Target, a Dabb family protein from Actinomycetes: MLRHIVLVKSDHPEVEKVLNDLPSLIGQVPGLVEVTVAQDHGSMNRGYDRLFILDFDGPDSLAGWDVHPVHTPIRDTLLALAELIVFDIEAGGDLRQSTPGATHGATEV

Starting nanobody, numbered sequentially along the chain: QVQLQESGGGLVQAGGSLRLSCAASGSTISTHAMTWYRQAPGKQREWVATMFVAIGSYYASSVEGRFTLSRDNAKNTVYLQMNSLKPEDTAVYYCNLVKGGNQYWGQGTQVTVSS

This is the structural model for those sequences.
């Protein structure tokens, strides 16, 4: 599974409207399996205080997103009105560590 | 809480038209994308069309040029105008709204297109 992660820096109200449209891509973009839109609550973001994550079931689906008709107005609006930092990662290949047998509730904030 | 109610379905001959309505309560539709899906018996639910807030309206290739989305913000209602209907358009049509990480669905309205 591939995670397409975009950090967003903008105070333009049209950017916020685009971000609010993103969850509705589910069901119309082939192989898009999850959409996350979030606010950073930290102080180290250098103005990139919004992010979104598009989770794809594989590289073919991510490539299909790149040419999908709905992608163009999203990309064009964001590039015109925001600064972006873009990551693409493999969710299953990342280094990670969990506390054995414990829940993550107390440490997930 | 958000509730959606579809209406306007019925029986129509091929080549005919219907206008579906999706009335919303518990949320303002002007600030959320509104989507239509359809499901024929024994088939998976299929995306039909989405009216986005910022980026316009988009249609499945099977309905492009025949179906049109519109919105009446005063009535908090989205419409799907379906023209040049085909037997393949026969399905239960559902409207959908995504808010706060949750999907909200109507109960659906039956559309039957006879040949």
């Amino acid at each position: 599974m591939l995670r397409h992660i975009v950090l967003v820096k903008s105070d333009h109200p049209e950017v916020e409207k685009v971000l609010n449209d993103l969850p509705s891509l589910i069901g119309q973009v082939p192989g898009l399996v999850e959409v996350t839109v979030a606010q950073d609550h930290g102080s180290m973001n250098r103005g990139y205080d919004r992010l979104f994550i598009l989770d794809f079931d594989g590289p073919d689906s991510l490539a299909g997103w790149d040419v999908h008709p709905v992608h163009t107005p999203i990309r064009d609006t964001l590039l015109a009105l925001a600064e972006l930092i873009v990551f693409d990662i493999e969710a299953g290949g990342d280094l990670r560590q969990s506390t054995p047998g414990a829940t993550h509730g107390a440490t997930e904030v | 809480q958000v509730q959606l109610q579809e209406s306007g379905g019925g029986l129509v001959q091929a080549g005919g038209s219907l206008r579906l309505s999706c009335a919303a309560s518990g949320s303002t539709i002007s600030t959320h994308a509104m989507t239509w899906y359809r499901q024929a018996p024994g088939k998976q639910r299929e995306w039909v069309a989405t009216m986005f807030v910022a980026i316009g309206s988009y249609y499945a290739s099977s309905v492009e040029g025949r179906f049109t989305l519109s919105r009446d913000n005063a009535k908090n209602t989205v419409y799907l105008q379906m023209n040049s209907l085909k037997p393949e358009d026969t399905a239960v049509y559902y409207c959908n709204l995504v808010k706060g990480g949750n999907q909200y669905w109507g109960q659906g309205t039956q559309v039957t297109v006879s040949s």

All structures and binding outcomes here come from computed predictions, not measurements.

## Candidate 1

Q: The binder's G101, in CDR3, has no steady target contact. What does G101→A do?

A: It is predicted to be harmless but no help, and is not kept. The added methyl group finds no lasting partner.

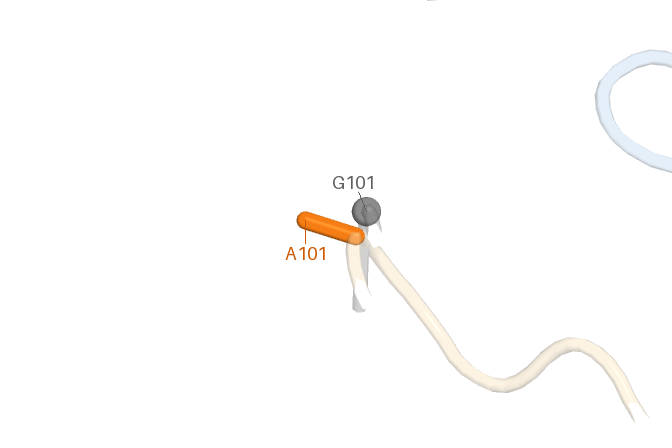
G101→A, with no target residue close enough to draw; close-ups show old side chains gray, new ones orange and target residues blue. Only one of the repeated predictions is pictured each time, with dashes for its possible hydrogen bonds; only those that persist from model to model count as bonds in the text.

## Candidate 2

Q: Nearby, the binder's Q103 also lacks a steady contact. How does Q103→H fare?

A: Predicted affinity is lower, so the starting design stays. Histidine grazes target P23 and binder V98 gains packing on target S24, which leaves the loss unexplained.

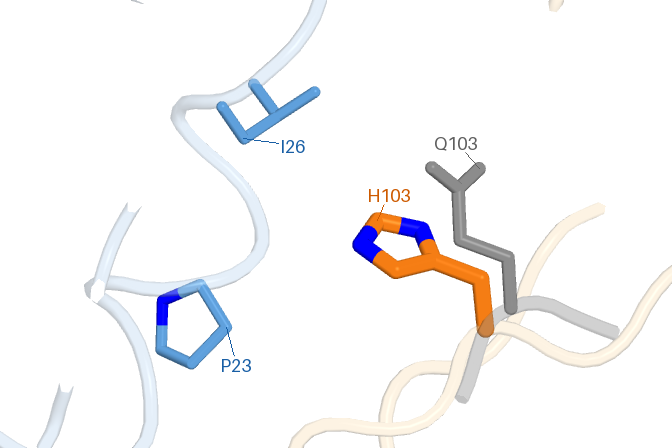
Q103→H near target P23 and I26.

## Candidate 3

Q: The binder's S57, in CDR2, makes no lasting contact. Does S57→T matter?

A: It is predicted to be helpful and joins the running best. Threonine makes no steady contact itself, but binder I55 now packs against target V18 and D21. The branched side chain may help set the loop's shape.

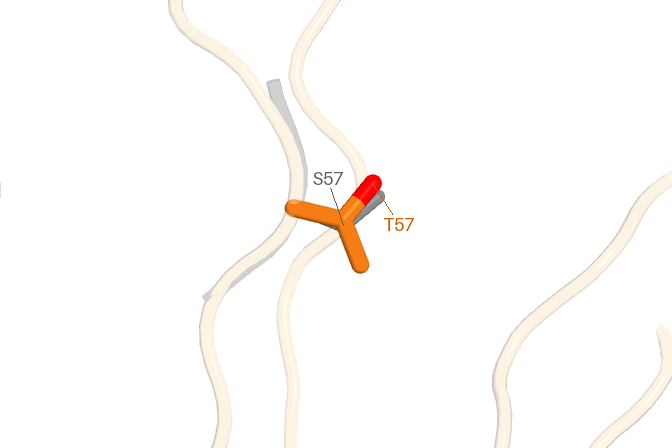
S57→T, with no target residue close enough to draw.

## Candidate 4

Q: The binder's A33, in CDR1, brushes target D21 and S24. What follows from A33→S?

A: The substitution is predicted to be harmful and is dropped. Serine hydrogen-bonds to both residues, but those bonds may not repay the cost of taking polar groups out of water in this setting.

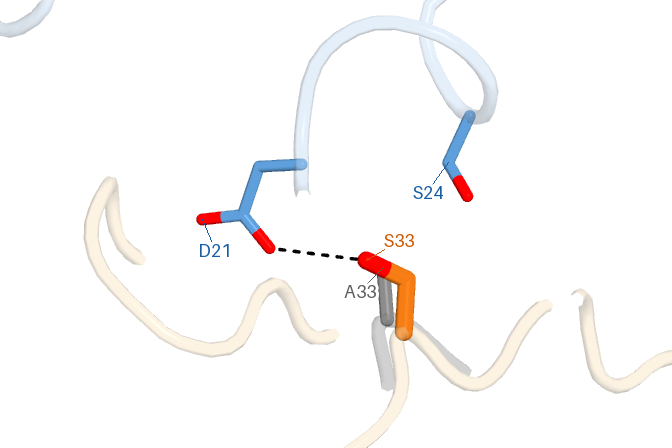
A33→S beside target D21 and S24.

## Candidate 5

Q: Binder Y58 rests on target V70, Q103 now grazes target I26, and G101 and N102 lack steady contacts. What about Y58→M, G101→A, N102→V and Q103→H together?

A: Predicted affinity falls, and none is kept. M58 packs on target P69 and V70, A101 brushes target P23, and H103 hydrogen-bonds to the P23 backbone and packs on I26. However, binder F52 loses target S24 and Q28, and binder W47 loses target G27. Those losses may outweigh the gains, though no single substitution can be blamed.

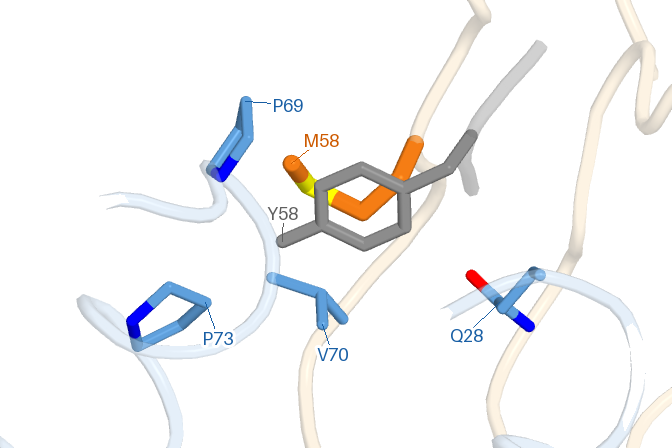
Y58→M near target Q28, P69, V70 and P73.

## Candidate 6

Q: The binder's F52, in CDR2, nestles among target D21, S24, L25, Q28 and V70. What does F52→W bring?

A: Far lower predicted affinity, so phenylalanine stays. No reliable binding arrangement emerges, perhaps because the larger ring system cannot fit this site.

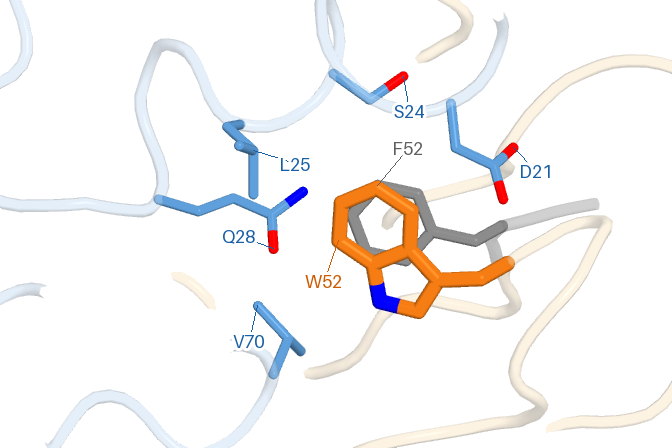
F52→W among target D21, S24, L25, Q28 and V70.

## Candidate 7

Q: Besides F52 in that site, binder V53 meets target K17 and D21, Y58 meets target V70, and V98 meets target P23. How do F52→L, V53→I, Y58→W and V98→G fare?

A: The set is predicted to be very harmful and is discarded. The model cannot place the binder with confidence, and with several contact residues altered at once, the cause is unclear.

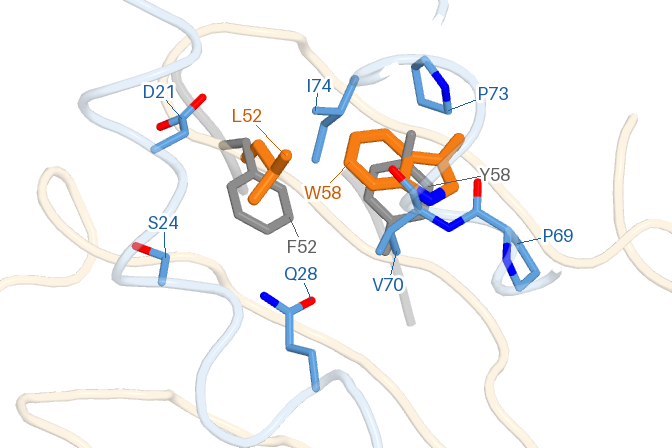
F52→L and Y58→W near target D21, S24, Q28 and V70.

## Candidate 8

Q: Binder A33 only lightly touches target D21 and S24. What happens with A33→L?

A: Predicted affinity drops sharply, and alanine remains. The complex has no dependable pose, suggesting too little room for leucine against the target helix.

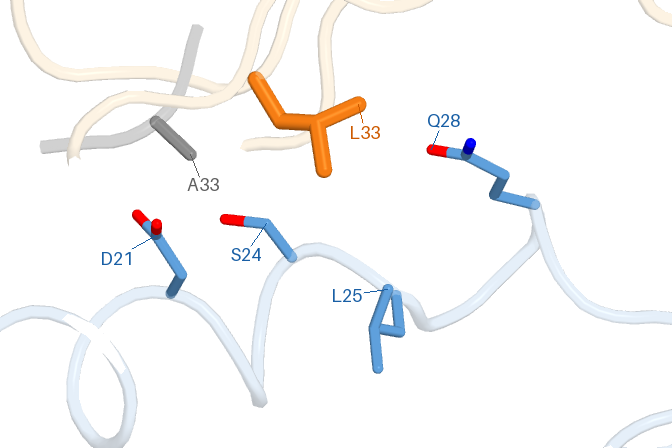
A33→L near target D21, S24, L25 and Q28.

## Candidate 9

Q: Binder A54 packs on target K17 and V18, and I55 on target V18, D21, V70, P73 and I74; both backbones hydrogen-bond to D21. Binder Y58 and V98 cover target V70 and P23. What of A54→S, I55→W, Y58→R and V98→I?

A: Together they are predicted to be very harmful, and the running best stands. No trustworthy pose is found. Added bulk or polarity could upset this largely nonpolar patch, but the effects cannot be separated.

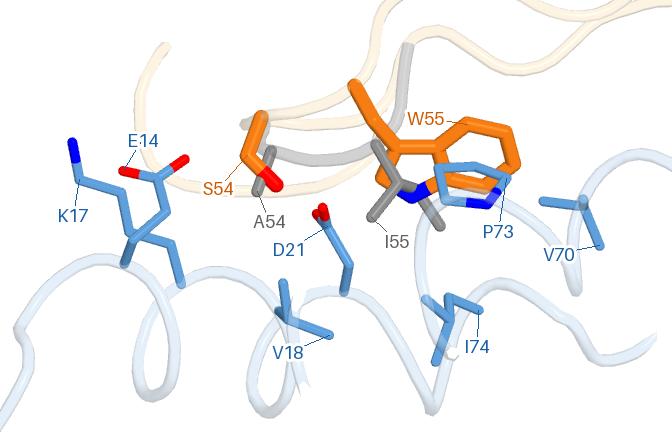
I55→W and A54→S, laid onto the earlier design's pose, near target K17, V18, D21 and I74.

## Candidate 10

Q: Binder I55 lies between target V18 and D21 on one helix and V70, P73 and I74 on another. What does I55→F do alone?

A: Predicted affinity is much lower, so isoleucine stays. The ring retains most of the packing but loses P73 and the backbone hydrogen bond to D21, while binder T50 loses its bond to target Q28. A bulky, flat side chain probably pushes the loop out of place.

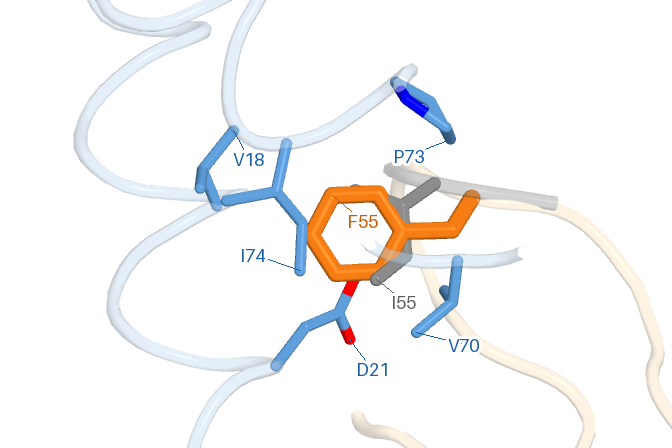
I55→F among target V18, D21, V70, P73 and I74.

## Candidate 11

Q: Binder A54 sits against target K17, V18 and D21, and Y58 against target V70. How do A54→V and Y58→K fare?

A: The pair is predicted to be very harmful and is not kept. The binder's placement becomes uncertain. Valine may crowd the helix, or charged lysine may be a poor cover for V70.

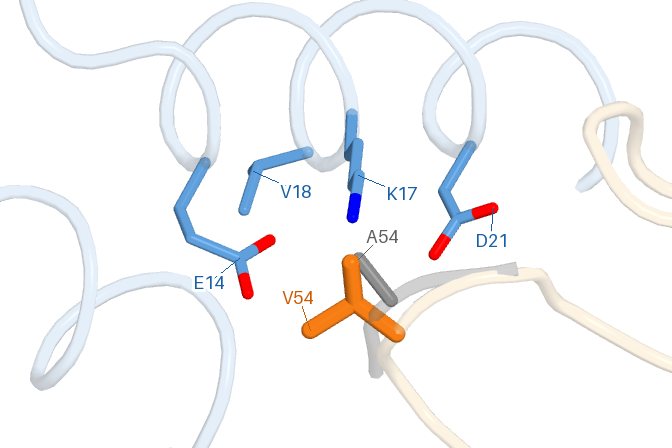
A54→V near target E14, K17, V18 and D21.

## Candidate 12

Q: Binder F52 fills the site around target L25 and V70, and V98 packs on target P23. What comes of F52→K with V98→Q?

A: Predicted affinity is far lower, and both are dropped. No convincing complex results. Each puts a polar side chain on a nonpolar contact, and burying lysine's charge could be especially costly.

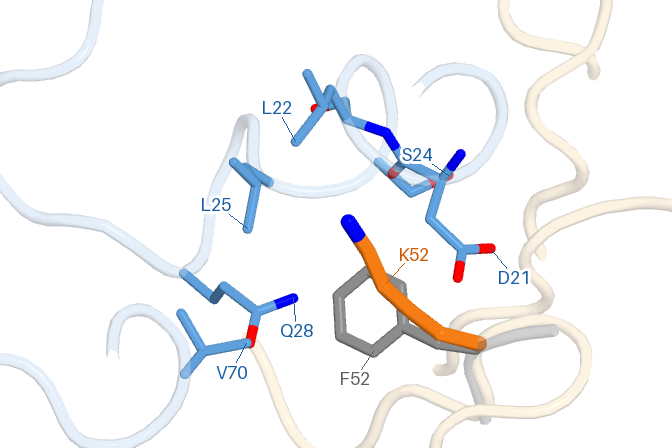
F52→K, laid onto the earlier design's pose, near target D21, S24, L25, Q28 and V70.

## Candidate 13

Q: Binder A33 skims target D21 and S24, while Y58 leans on target V70. What do A33→T and Y58→L do?

A: They are predicted to do considerable harm, leaving the running best unchanged. T33 keeps the light contacts, but L58 meets target H68 instead of V70. Binder Y37, W47 and F52 lose their holds on target I26, G27 and Q28, respectively, suggesting that one or both substitutions shift the binder.

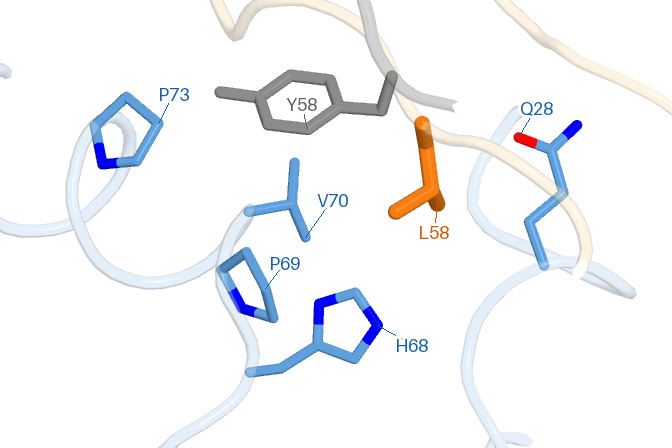
Y58→L near target H68, P69, V70 and P73.

## Candidate 14

Q: The ring of binder F52 contacts target D21, S24, L25, Q28 and V70. What about F52→L alone?

A: Predicted affinity falls steeply, with no reliable pose, so F52 stays. This substitution could by itself account for candidate 7. Since tryptophan also fares badly, the site seems to need phenylalanine's size and shape as well as its hydrophobicity.

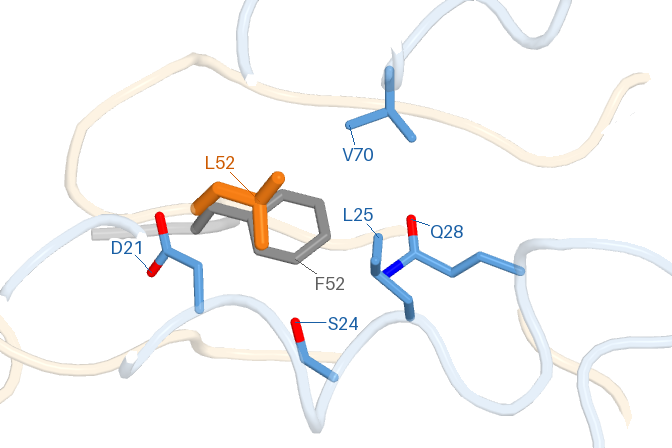
F52→L among target D21, S24, L25, Q28 and V70.

## Candidate 15

Q: The binder's T31, in CDR1, has no steady contact, and Q103 grazes target I26. How do T31→E and Q103→H fare?

A: Predicted affinity is higher, and both enter the running best. E31 makes no lasting contact and H103 only brushes target P23, so the contacts do not explain the gain. Q103→H was predicted to be harmful in candidate 2, so its effect may depend on context, or E31 may compensate.

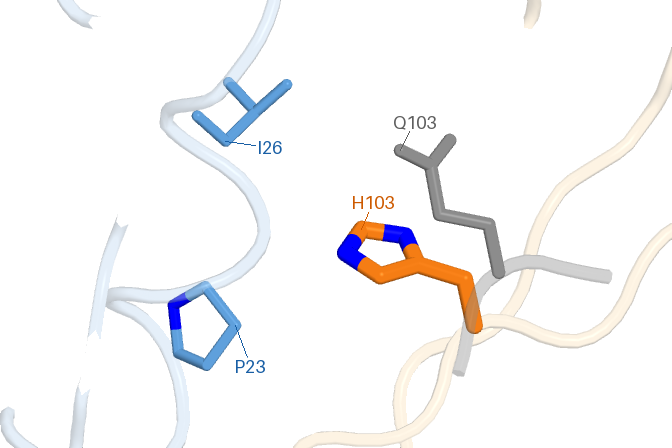
Q103→H near target P23 and I26.

## Candidate 16

Q: Binder I29 and G100 lack steady contacts, A33 skims target D21 and S24, and G101 now grazes target P23. What follows from I29→V, A33→S, G100→D and G101→A?

A: The combination is predicted to be helpful and becomes the running best. S33 hydrogen-bonds to target S24, A101 brushes target P23 and V37, and binder H103 gains packing on P23, although I55 loses target V70. V29 and D100 have no steady partners. Replacing glycines may steady CDR3, but no substitution earns individual credit, and A33→S alone was predicted to be harmful.

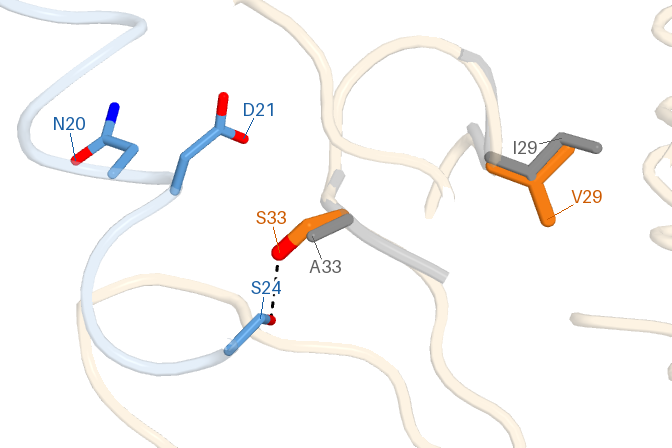
A33→S and I29→V, with target N20, D21 and S24.

## Candidate 17

Q: Binder E31 and M34 have no steady contacts, A101 brushes target P23 and V37, and H103 packs on P23 and hydrogen-bonds to its backbone. What about E31→R, M34→V, A101→F and H103→F?

A: Predicted affinity is much lower, and none is kept. F101 packs on V37 and F103 on P23, but phenylalanine cannot supply histidine's hydrogen bond. That loss may matter, as may the charge reversal at binder position 31 or altered internal packing at 34.

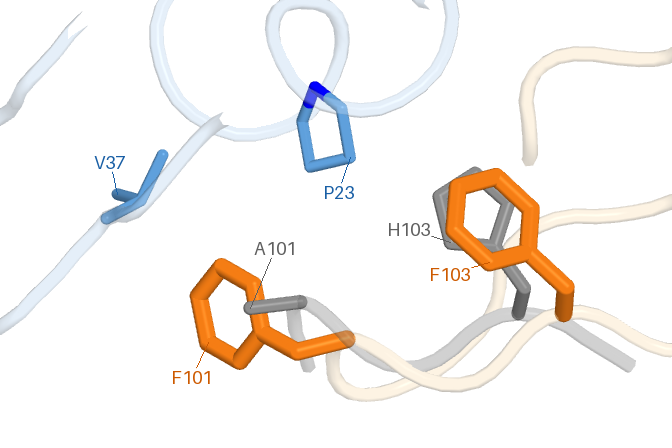
A101→F and H103→F beside target P23 and V37.

## Candidate 18

Q: Binder A101 lightly touches target P23 and V37. What does A101→V do?

A: It is predicted to be very harmful, so alanine stays. Valine packs on P23, and binder Y37, W47 and Y58 gain contacts, but W47 loses target G27 and binder F52 loses target S24 and Q28. The extra bulk seems to tilt the binder and loosen F52.

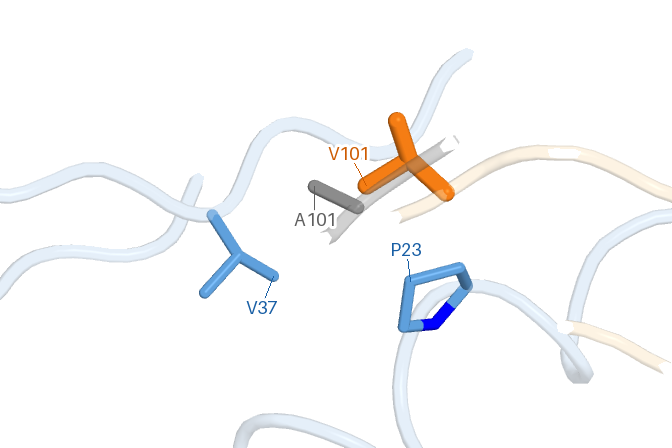
A101→V beside target P23 and V37.

## What this target wants

The best design overall is candidate 16, with far higher predicted affinity than the start and a confidently modelled interface. It carries I29→V, T31→E, A33→S, S57→T, G100→D, G101→A and Q103→H.

Final sequence: QVQLQESGGGLVQAGGSLRLSCAASGSTVSEHSMTWYRQAPGKQREWVATMFVAIGTYYASSVEGRFTLSRDNAKNTVYLQMNSLKPEDTAVYYCNLVKDANHYWGQGTQVTVSS

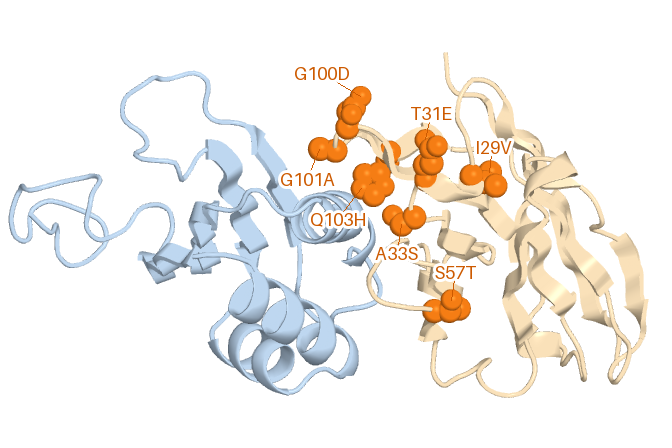
The final complex, with the target pale blue, the binder pale orange and side chains that differ from the start as orange spheres.

The predictions favor preserving the binder's CDR2 core: phenylalanine at 52 against target L25 and its neighbors, isoleucine at 55 against target P73 and I74, and backbone hydrogen bonds from 53–55 to target D21. They also favor keeping small A54 and aromatic Y58, though these were only changed in combinations, and having threonine behind the contacts at 57.

Around that core, binder Y37, W47 and T50 hold the target's I26–Q28 loop, while nonpolar V98 and hydrogen-bonding H103 meet target P23. Binder positions 33 and 101 suit small side chains. The predictions argue against extra bulk at 33, 55 and 101, against replacing F52, and against gaining peripheral contacts at the expense of the core.